The starting design was a 93-residue minibinder against a transcriptional regulator from Flavobacteriales. Its two helices lay against helices in the latter half of the target, its strands covered a helix near the target's N-terminus, and a loop reached toward the middle of the target's chain.

Target: MGFGERLKELRETKGISKTDLANKISLHYSQIGRYERNEANPSADMLKKLANELDVTTDYLMNGTTNDLADELINDKTLINQFKKIAQLSDENKKVVVSLIDAFIFKQETKQRLSI

Starting binder: GSYYVELRFLIPPNEKGEWVFYARLELYDEDDNPIAEGVYTSFRELFDEAMKILKEKLPDPKEEAKRRRLLNEVFIAMLPQMIKYIIILALNQ

The binder's second helix set Phe75, Leu79, Ile83 and Ile86 against a hydrophobic surface that included target Phe83, Val98 and Ile105. All structures and changes in binding described here were computed, not measured. Each mutant was made from, and compared with, the current lead, meaning the best binder design up to that point.

## Mutant 1: positions 43 and 85

Tryptophan went in place of Phe43 and glutamate in place of Tyr85. Both original residues touched target Ile105; the Phe43 backbone also hydrogen-bonded to target Asp102, and Tyr85 to target Glu109. The pair was expected to hurt binding. No reliable complex emerged, though crowding by tryptophan or repulsion between the new glutamate and target Glu109 was plausible.

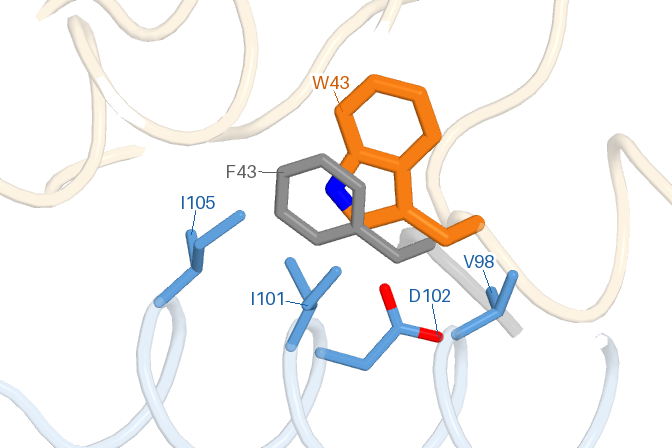
Tryptophan (orange) in place of Phe43 (gray), with target Val98, Ile101, Asp102 and Ile105 (blue). Only one of the repeated predictions is pictured each time, with dashes for its possible hydrogen bonds; the text goes by what most predictions agree on, which may be fewer bonds.

## Mutant 2: positions 8 and 18

This mutant had tyrosine in place of Arg8, which formed a salt bridge with target Glu12, and glutamine in place of Glu18, which touched target Gln112 and Arg113. Together they were expected to hurt. The binder's placement was uncertain, so loss of the salt bridge remained only a possible cause.

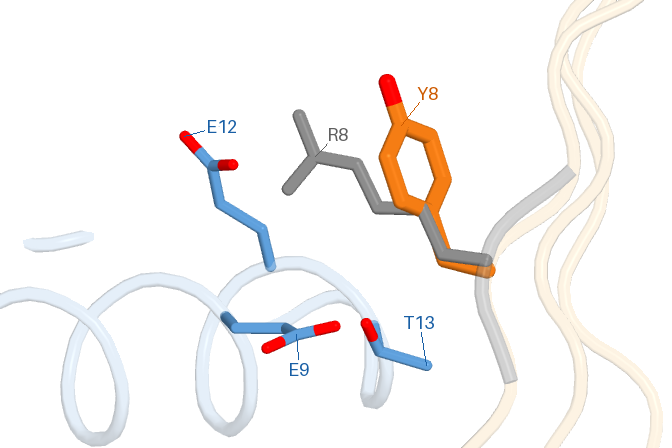
Tyrosine in place of Arg8, overlaid on the earlier pose near target Glu9, Glu12 and Thr13.

## Mutant 3: positions 18, 48 and 79

Glycine stood in place of Glu18, alanine in place of Asp48 and lysine in place of Leu79. Glu18 had met target Gln112 and Arg113, Asp48 had paired with target Lys95, and Leu79 had rested on target Phe83. The expectation was that these would hurt. The modelled arrangement was unreliable, but burying lysine's charge, losing a salt bridge or loosening the loop could each have contributed.

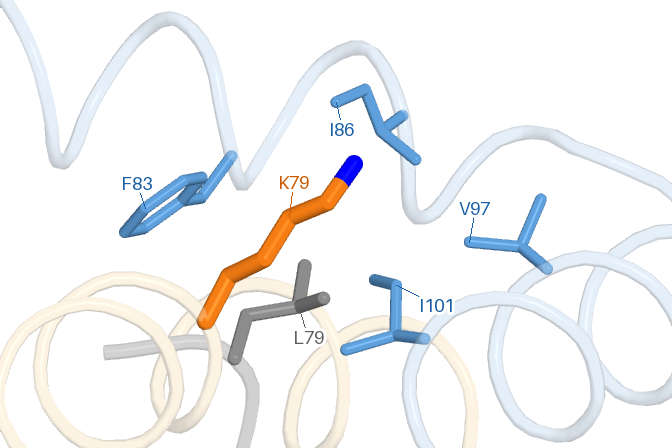
Lysine in place of Leu79, overlaid on the earlier pose near target Phe83, Ile86, Val97 and Ile101.

## Mutant 4: position 19

The only substitution was aspartate in place of Trp19, which lay against target Thr65 and hydrogen-bonded through its backbone to target Gln112. It was expected to hurt. New contacts could not be assigned, but a small, charged side chain probably could not supply the packing of an aromatic ring.

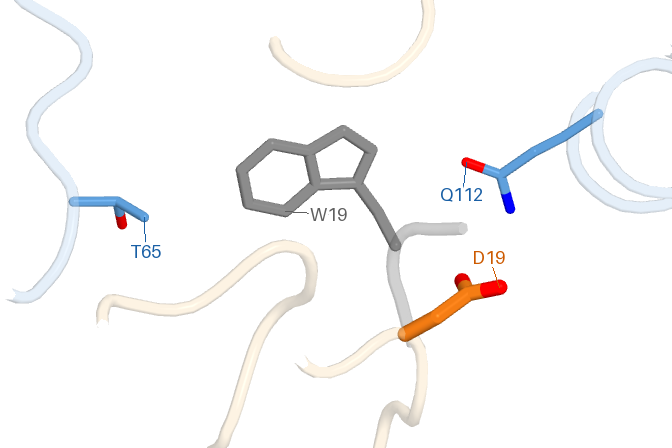
Aspartate in place of Trp19, overlaid on the earlier pose near target Thr65 and Gln112.

## Mutant 5: positions 15 and 80

Glutamine went in place of Glu15, which touched target Asn52, and isoleucine in place of Pro80, which touched target Phe83. This pair was expected to help, and the mutant became the current lead.

Gln15 hydrogen-bonded to target Asn52 and the Val56 backbone, and through its own backbone to target Asp55. Ile80 reached target Ile74 as well as Phe83, although binder Pro13 and Phe43 lost their backbone hydrogen bonds to the target. Removing a negative charge near target Asp55 may have mattered, as may ridding the helix of a proline, which lacks the amide hydrogen used in helical bonding.

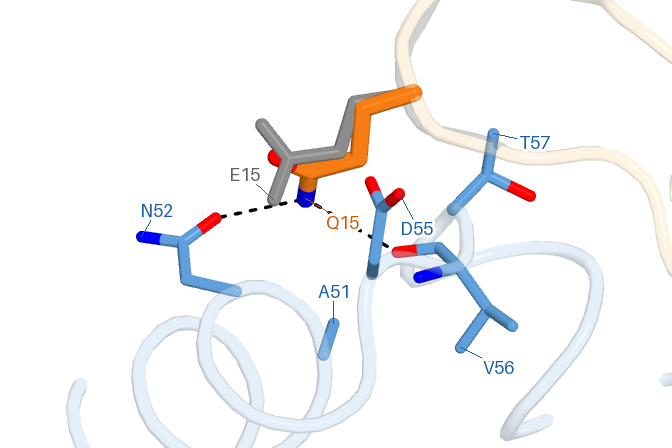
Glutamine in place of Glu15, with target Asn52, Asp55 and Val56.

## Mutant 6: positions 71 and 84

Here arginine was in place of Leu71, which touched target Asp91, and histidine in place of Lys84, which formed a salt bridge with target Asp71 and touched target Ile74. Little change in binding was expected, so neither was kept. Arg71 gained a salt bridge to target Asp91, while His84 held target Asp71 by a hydrogen bond instead. Gain and loss may have cancelled.

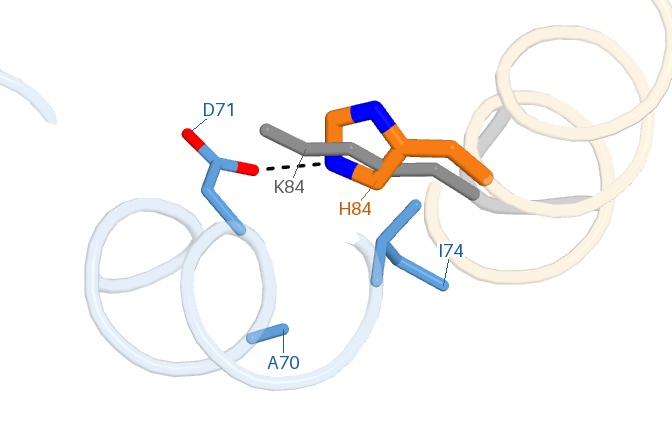
Histidine in place of Lys84, with target Ala70, Asp71 and Ile74.

## Mutant 7: positions 14 and 15

The loop received histidine in place of Asn14, which rested on target Asp55, and alanine in place of Gln15, which bonded to target Asn52, Asp55 and Val56. These were expected to hurt badly. No trustworthy structure resulted. Alanine cannot make glutamine's side-chain hydrogen bonds, and histidine may also have fitted poorly.

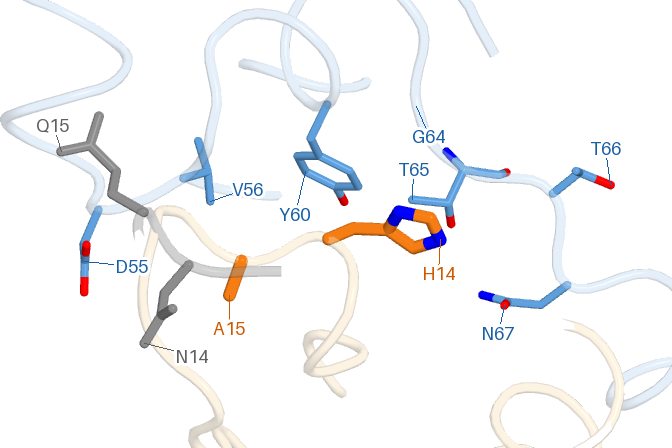
Histidine and alanine in place of Asn14 and Gln15, overlaid on the earlier pose near target Asp55, Val56 and Tyr60.

## Mutant 8: positions 19 and 82

Tyrosine went in place of Trp19, the neighbor of target Thr65 and Gln112, and arginine in place of Met82, which lay against target Val98, Ile101, Asp102 and Ile105. Expected to help, the two substitutions passed into the current lead.

Arg82 still touched both target isoleucines and formed a salt bridge with target Asp102; its long aliphatic stem and charged tip seemed suited to this mixed surface. Tyr19 kept the backbone bond to target Gln112 and shifted to target Thr66. Elsewhere, Pro13 regained its backbone bond with target Thr57, while Gln15 lost its bond to target Asn52. Neither substitution could be credited alone.

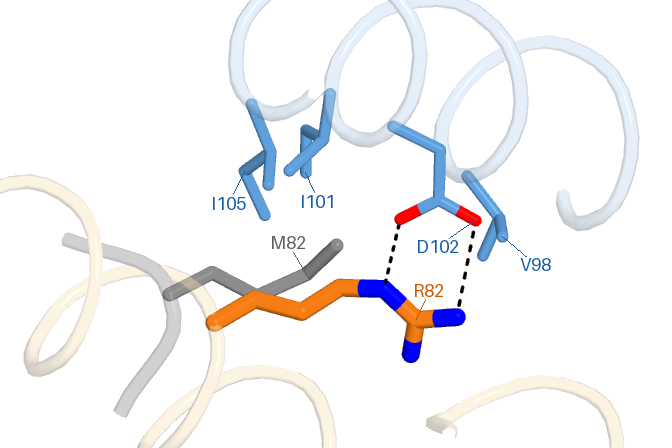
Arginine in place of Met82, with target Val98, Ile101, Asp102 and Ile105.

## Mutant 9: positions 72 and 84

This mutant carried phenylalanine in place of Asn72, which only grazed target Ala87 and Lys94, and leucine in place of Lys84, the salt-bridge partner of target Asp71. It was expected to hurt binding severely. Its contacts were too uncertain to read, but the lost charge pair or the added bulk at position 72 might have been responsible.

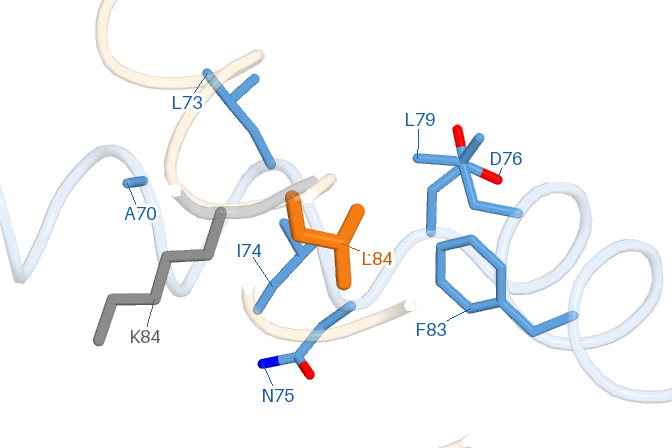
Leucine in place of Lys84, overlaid on the earlier pose near target Ala70, Leu73 and Ile74.

## Mutant 10: positions 80 and 89

Methionine was put in place of both Ile80, which touched target Phe83, and Leu89, which touched target Gln108. This was expected neither to help nor to hurt, and the current lead stayed. Each methionine kept the same partner, suggesting that another nonpolar chain of similar size could serve.

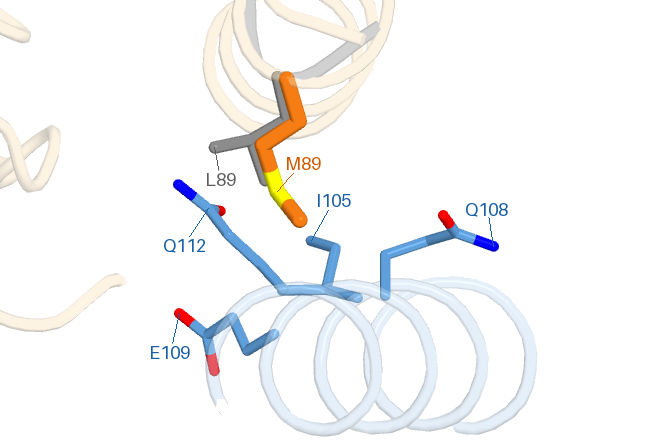
Methionine in place of Leu89, with target Ile105, Gln108, Glu109 and Gln112.

## Mutant 11: position 89

Phenylalanine was tried in place of Leu89, beside target Gln108. Binding was expected to stay about the same, and leucine was retained. The ring also reached target Glu109 and Gln112, while binder Ile88 lost touch with target Asn67. Extra nonpolar contact with such polar residues apparently offered little.

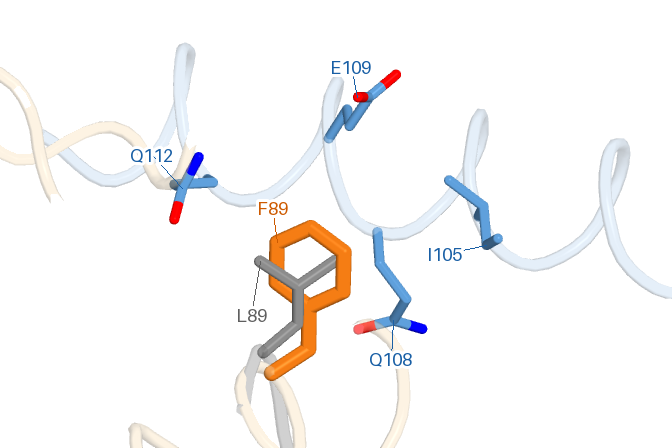
Phenylalanine in place of Leu89, with target Ile105, Gln108, Glu109 and Gln112.

## Mutant 12: positions 18 and 24

Serine went in place of Glu18, next to target Gln112, and of Arg24, which touched target Thr13 and hydrogen-bonded to the target's Glu12 backbone. The combination was expected to hurt. Both serines kept the packing partners, but the hydrogen bond vanished, as did the packing of Arg8 on target Glu12. Serine was probably too short to stand in for arginine, though position 18 may have contributed.

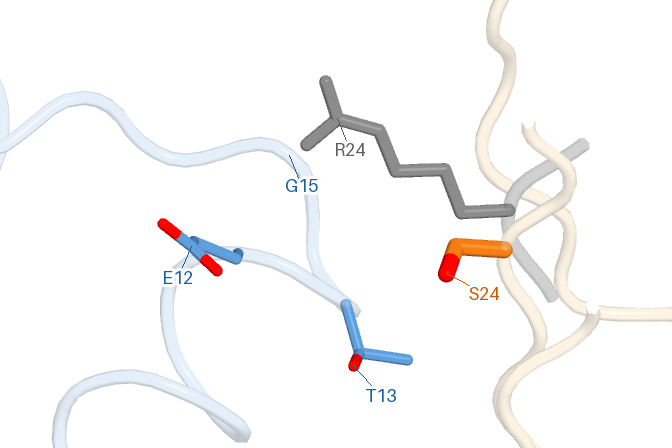
Serine in place of Arg24, with target Glu12, Thr13 and Gly15.

## Mutant 13: position 22

Isoleucine was put in place of Tyr22, a strand residue lying against target Lys14. On its own it was expected to help, and it joined the current lead. Ile22 kept that partner and Glu18 regained target Arg113, which hardly explained the result. Isoleucine's branched side chain may simply have suited the strand.

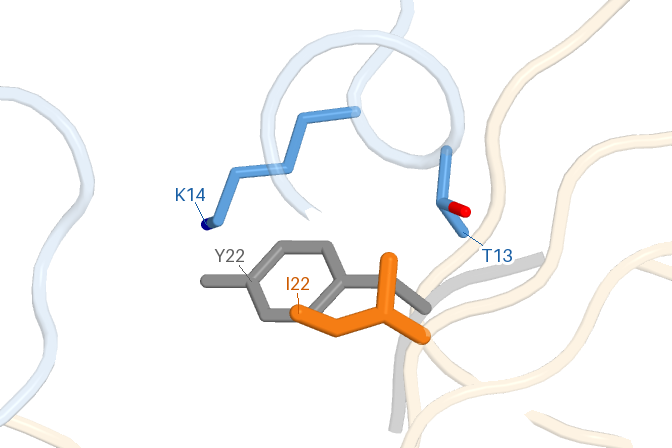
Isoleucine in place of Tyr22, with target Thr13 and Lys14.

## Mutant 14: positions 37, 39 and 78

Alanine stood in place of Glu37, threonine in place of Val39 and leucine in place of Met78. Only Val39 had a consistent target contact, with Lys14. The set was expected to help and was carried forward as the current lead.

Thr39, similar to valine in shape but bearing a hydroxyl, kept that contact and hydrogen-bonded to the target's Thr13 backbone, while Arg24 lost its bond to target Glu12. The new bond was a plausible cause, but Ala37 and Leu78, still without lasting target contacts, could have acted through the binder's fold.

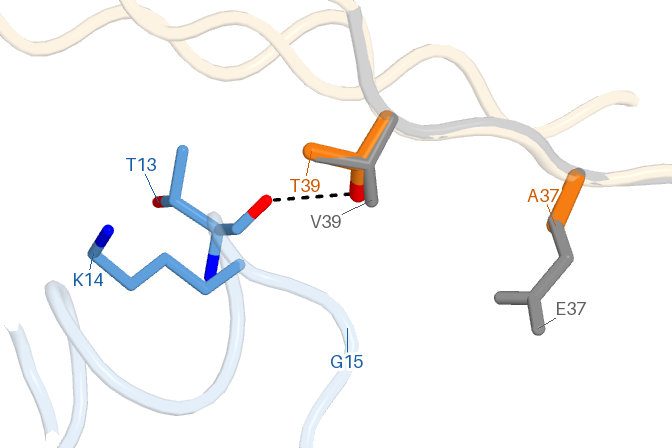
Threonine and alanine in place of Val39 and Glu37, with target Thr13, Lys14 and Gly15.

## Mutant 15: positions 12 and 91

Tryptophan went in place of Pro12, which sat on target Val56 and Tyr60, and glutamate in place of Leu91, which touched target Leu69. They were expected to hurt greatly. Trp12 additionally reached target Leu10, Lys14 and Asp55, yet neighboring Pro13 lost its backbone bond and packing with target Thr57. A distorted loop, or the charge of Glu91 against target Leu69, may have outweighed the added contacts.

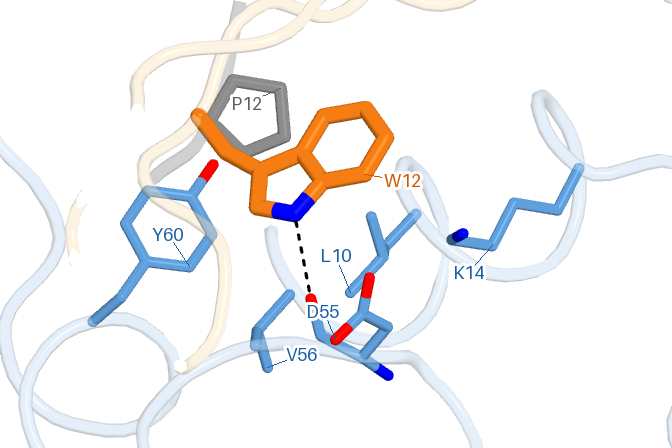
Tryptophan in place of Pro12, with target Leu10, Lys14, Asp55, Val56 and Tyr60.

## Mutant 16: positions 14 and 15

This mutant had lysine in place of Asn14, beside target Asp55, and asparagine in place of Gln15, which by now hydrogen-bonded to target Ala51, Asp55 and Val56. The pair was expected to hurt a great deal. The binder could not be placed with confidence; asparagine may have been too short, or lysine may have upset the loop.

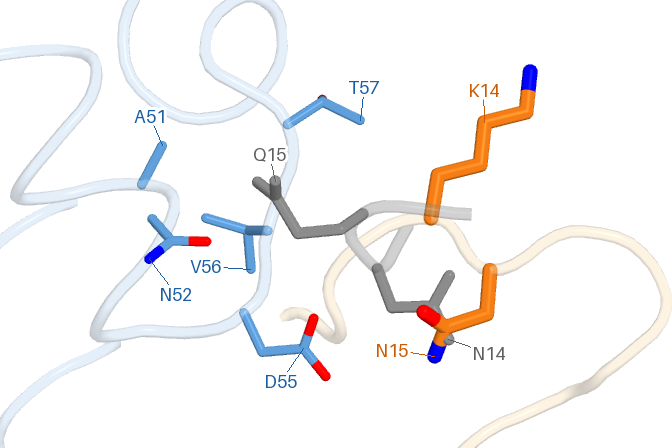
Lysine and asparagine in place of Asn14 and Gln15, overlaid on the earlier pose near target Ala51, Asp55 and Val56.

## Mutant 17: position 14

Lysine alone was put in place of Asn14, next to target Asp55. This was expected to hurt badly, showing that lysine sufficed for a large predicted loss. No dependable structure was available to explain it. Since histidine here had also accompanied a large loss, asparagine's size or backbone preferences may have mattered more than a potential charge pair.

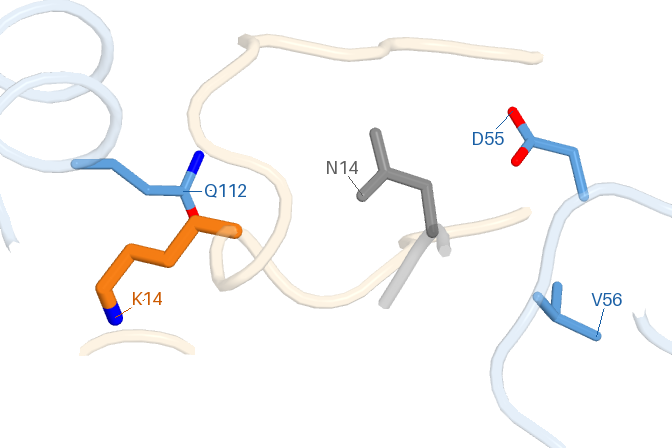
Lysine in place of Asn14, overlaid on the earlier pose near target Asp55, Val56 and Gln112.

## The resulting design

Mutant 14 was the best overall, with predicted binding far better than that of the starting design. It carried Gln15, Tyr19, Ile22, Ala37, Thr39, Leu78, Ile80 and Arg82.

Final binder: GSYYVELRFLIPPNQKGEYVFIARLELYDEDDNPIAAGTYTSFRELFDEAMKILKEKLPDPKEEAKRRRLLNEVFIALLIQRIKYIIILALNQ

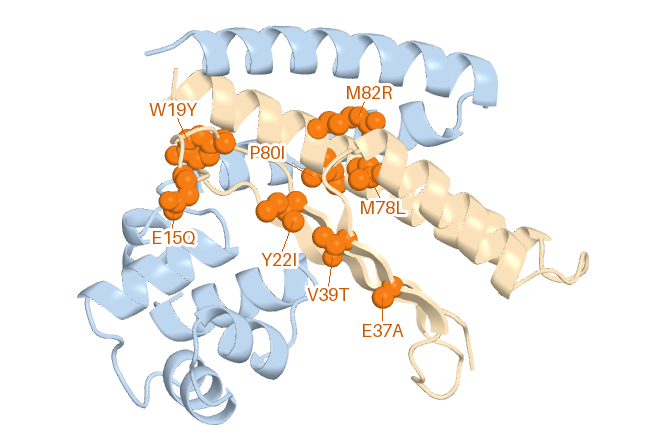
The final complex, with the target pale blue, the binder pale orange and side chains that differ from the start as orange spheres.

The predictions favored a hydrophobic face on the binder's second helix, with Phe75, Leu79, Ile80, Ile83 and Ile86 covering the surface around target Ile74, Phe83, Val98 and Ile105. Around that face they favored partners for the target's acids: Arg82 for Asp102, Lys84 or another hydrogen-bond donor for Asp71, and Tyr85 for Glu109. Binder position 89 accepted leucine, methionine or phenylalanine.

In the binder's loop, they favored Pro12, Pro13, Asn14 and a neutral, long-reaching Gln15 along target Asp55 to Tyr60, with an aromatic residue at 19. On its strands, they favored arginines at 8 and 24, a branched Ile22 and a hydroxyl-bearing Thr39, facing target Glu9 to Gly15.

The clearest substitutions to avoid, each tested alone, were lysine at 14 and aspartate at 19. More tentatively, because they came in combinations, the predictions also disfavored charges at the nonpolar positions 79 and 91, larger rings at 12, 43 and 72, shorter side chains at 15 and 24, leucine at 84, and an acid at 85.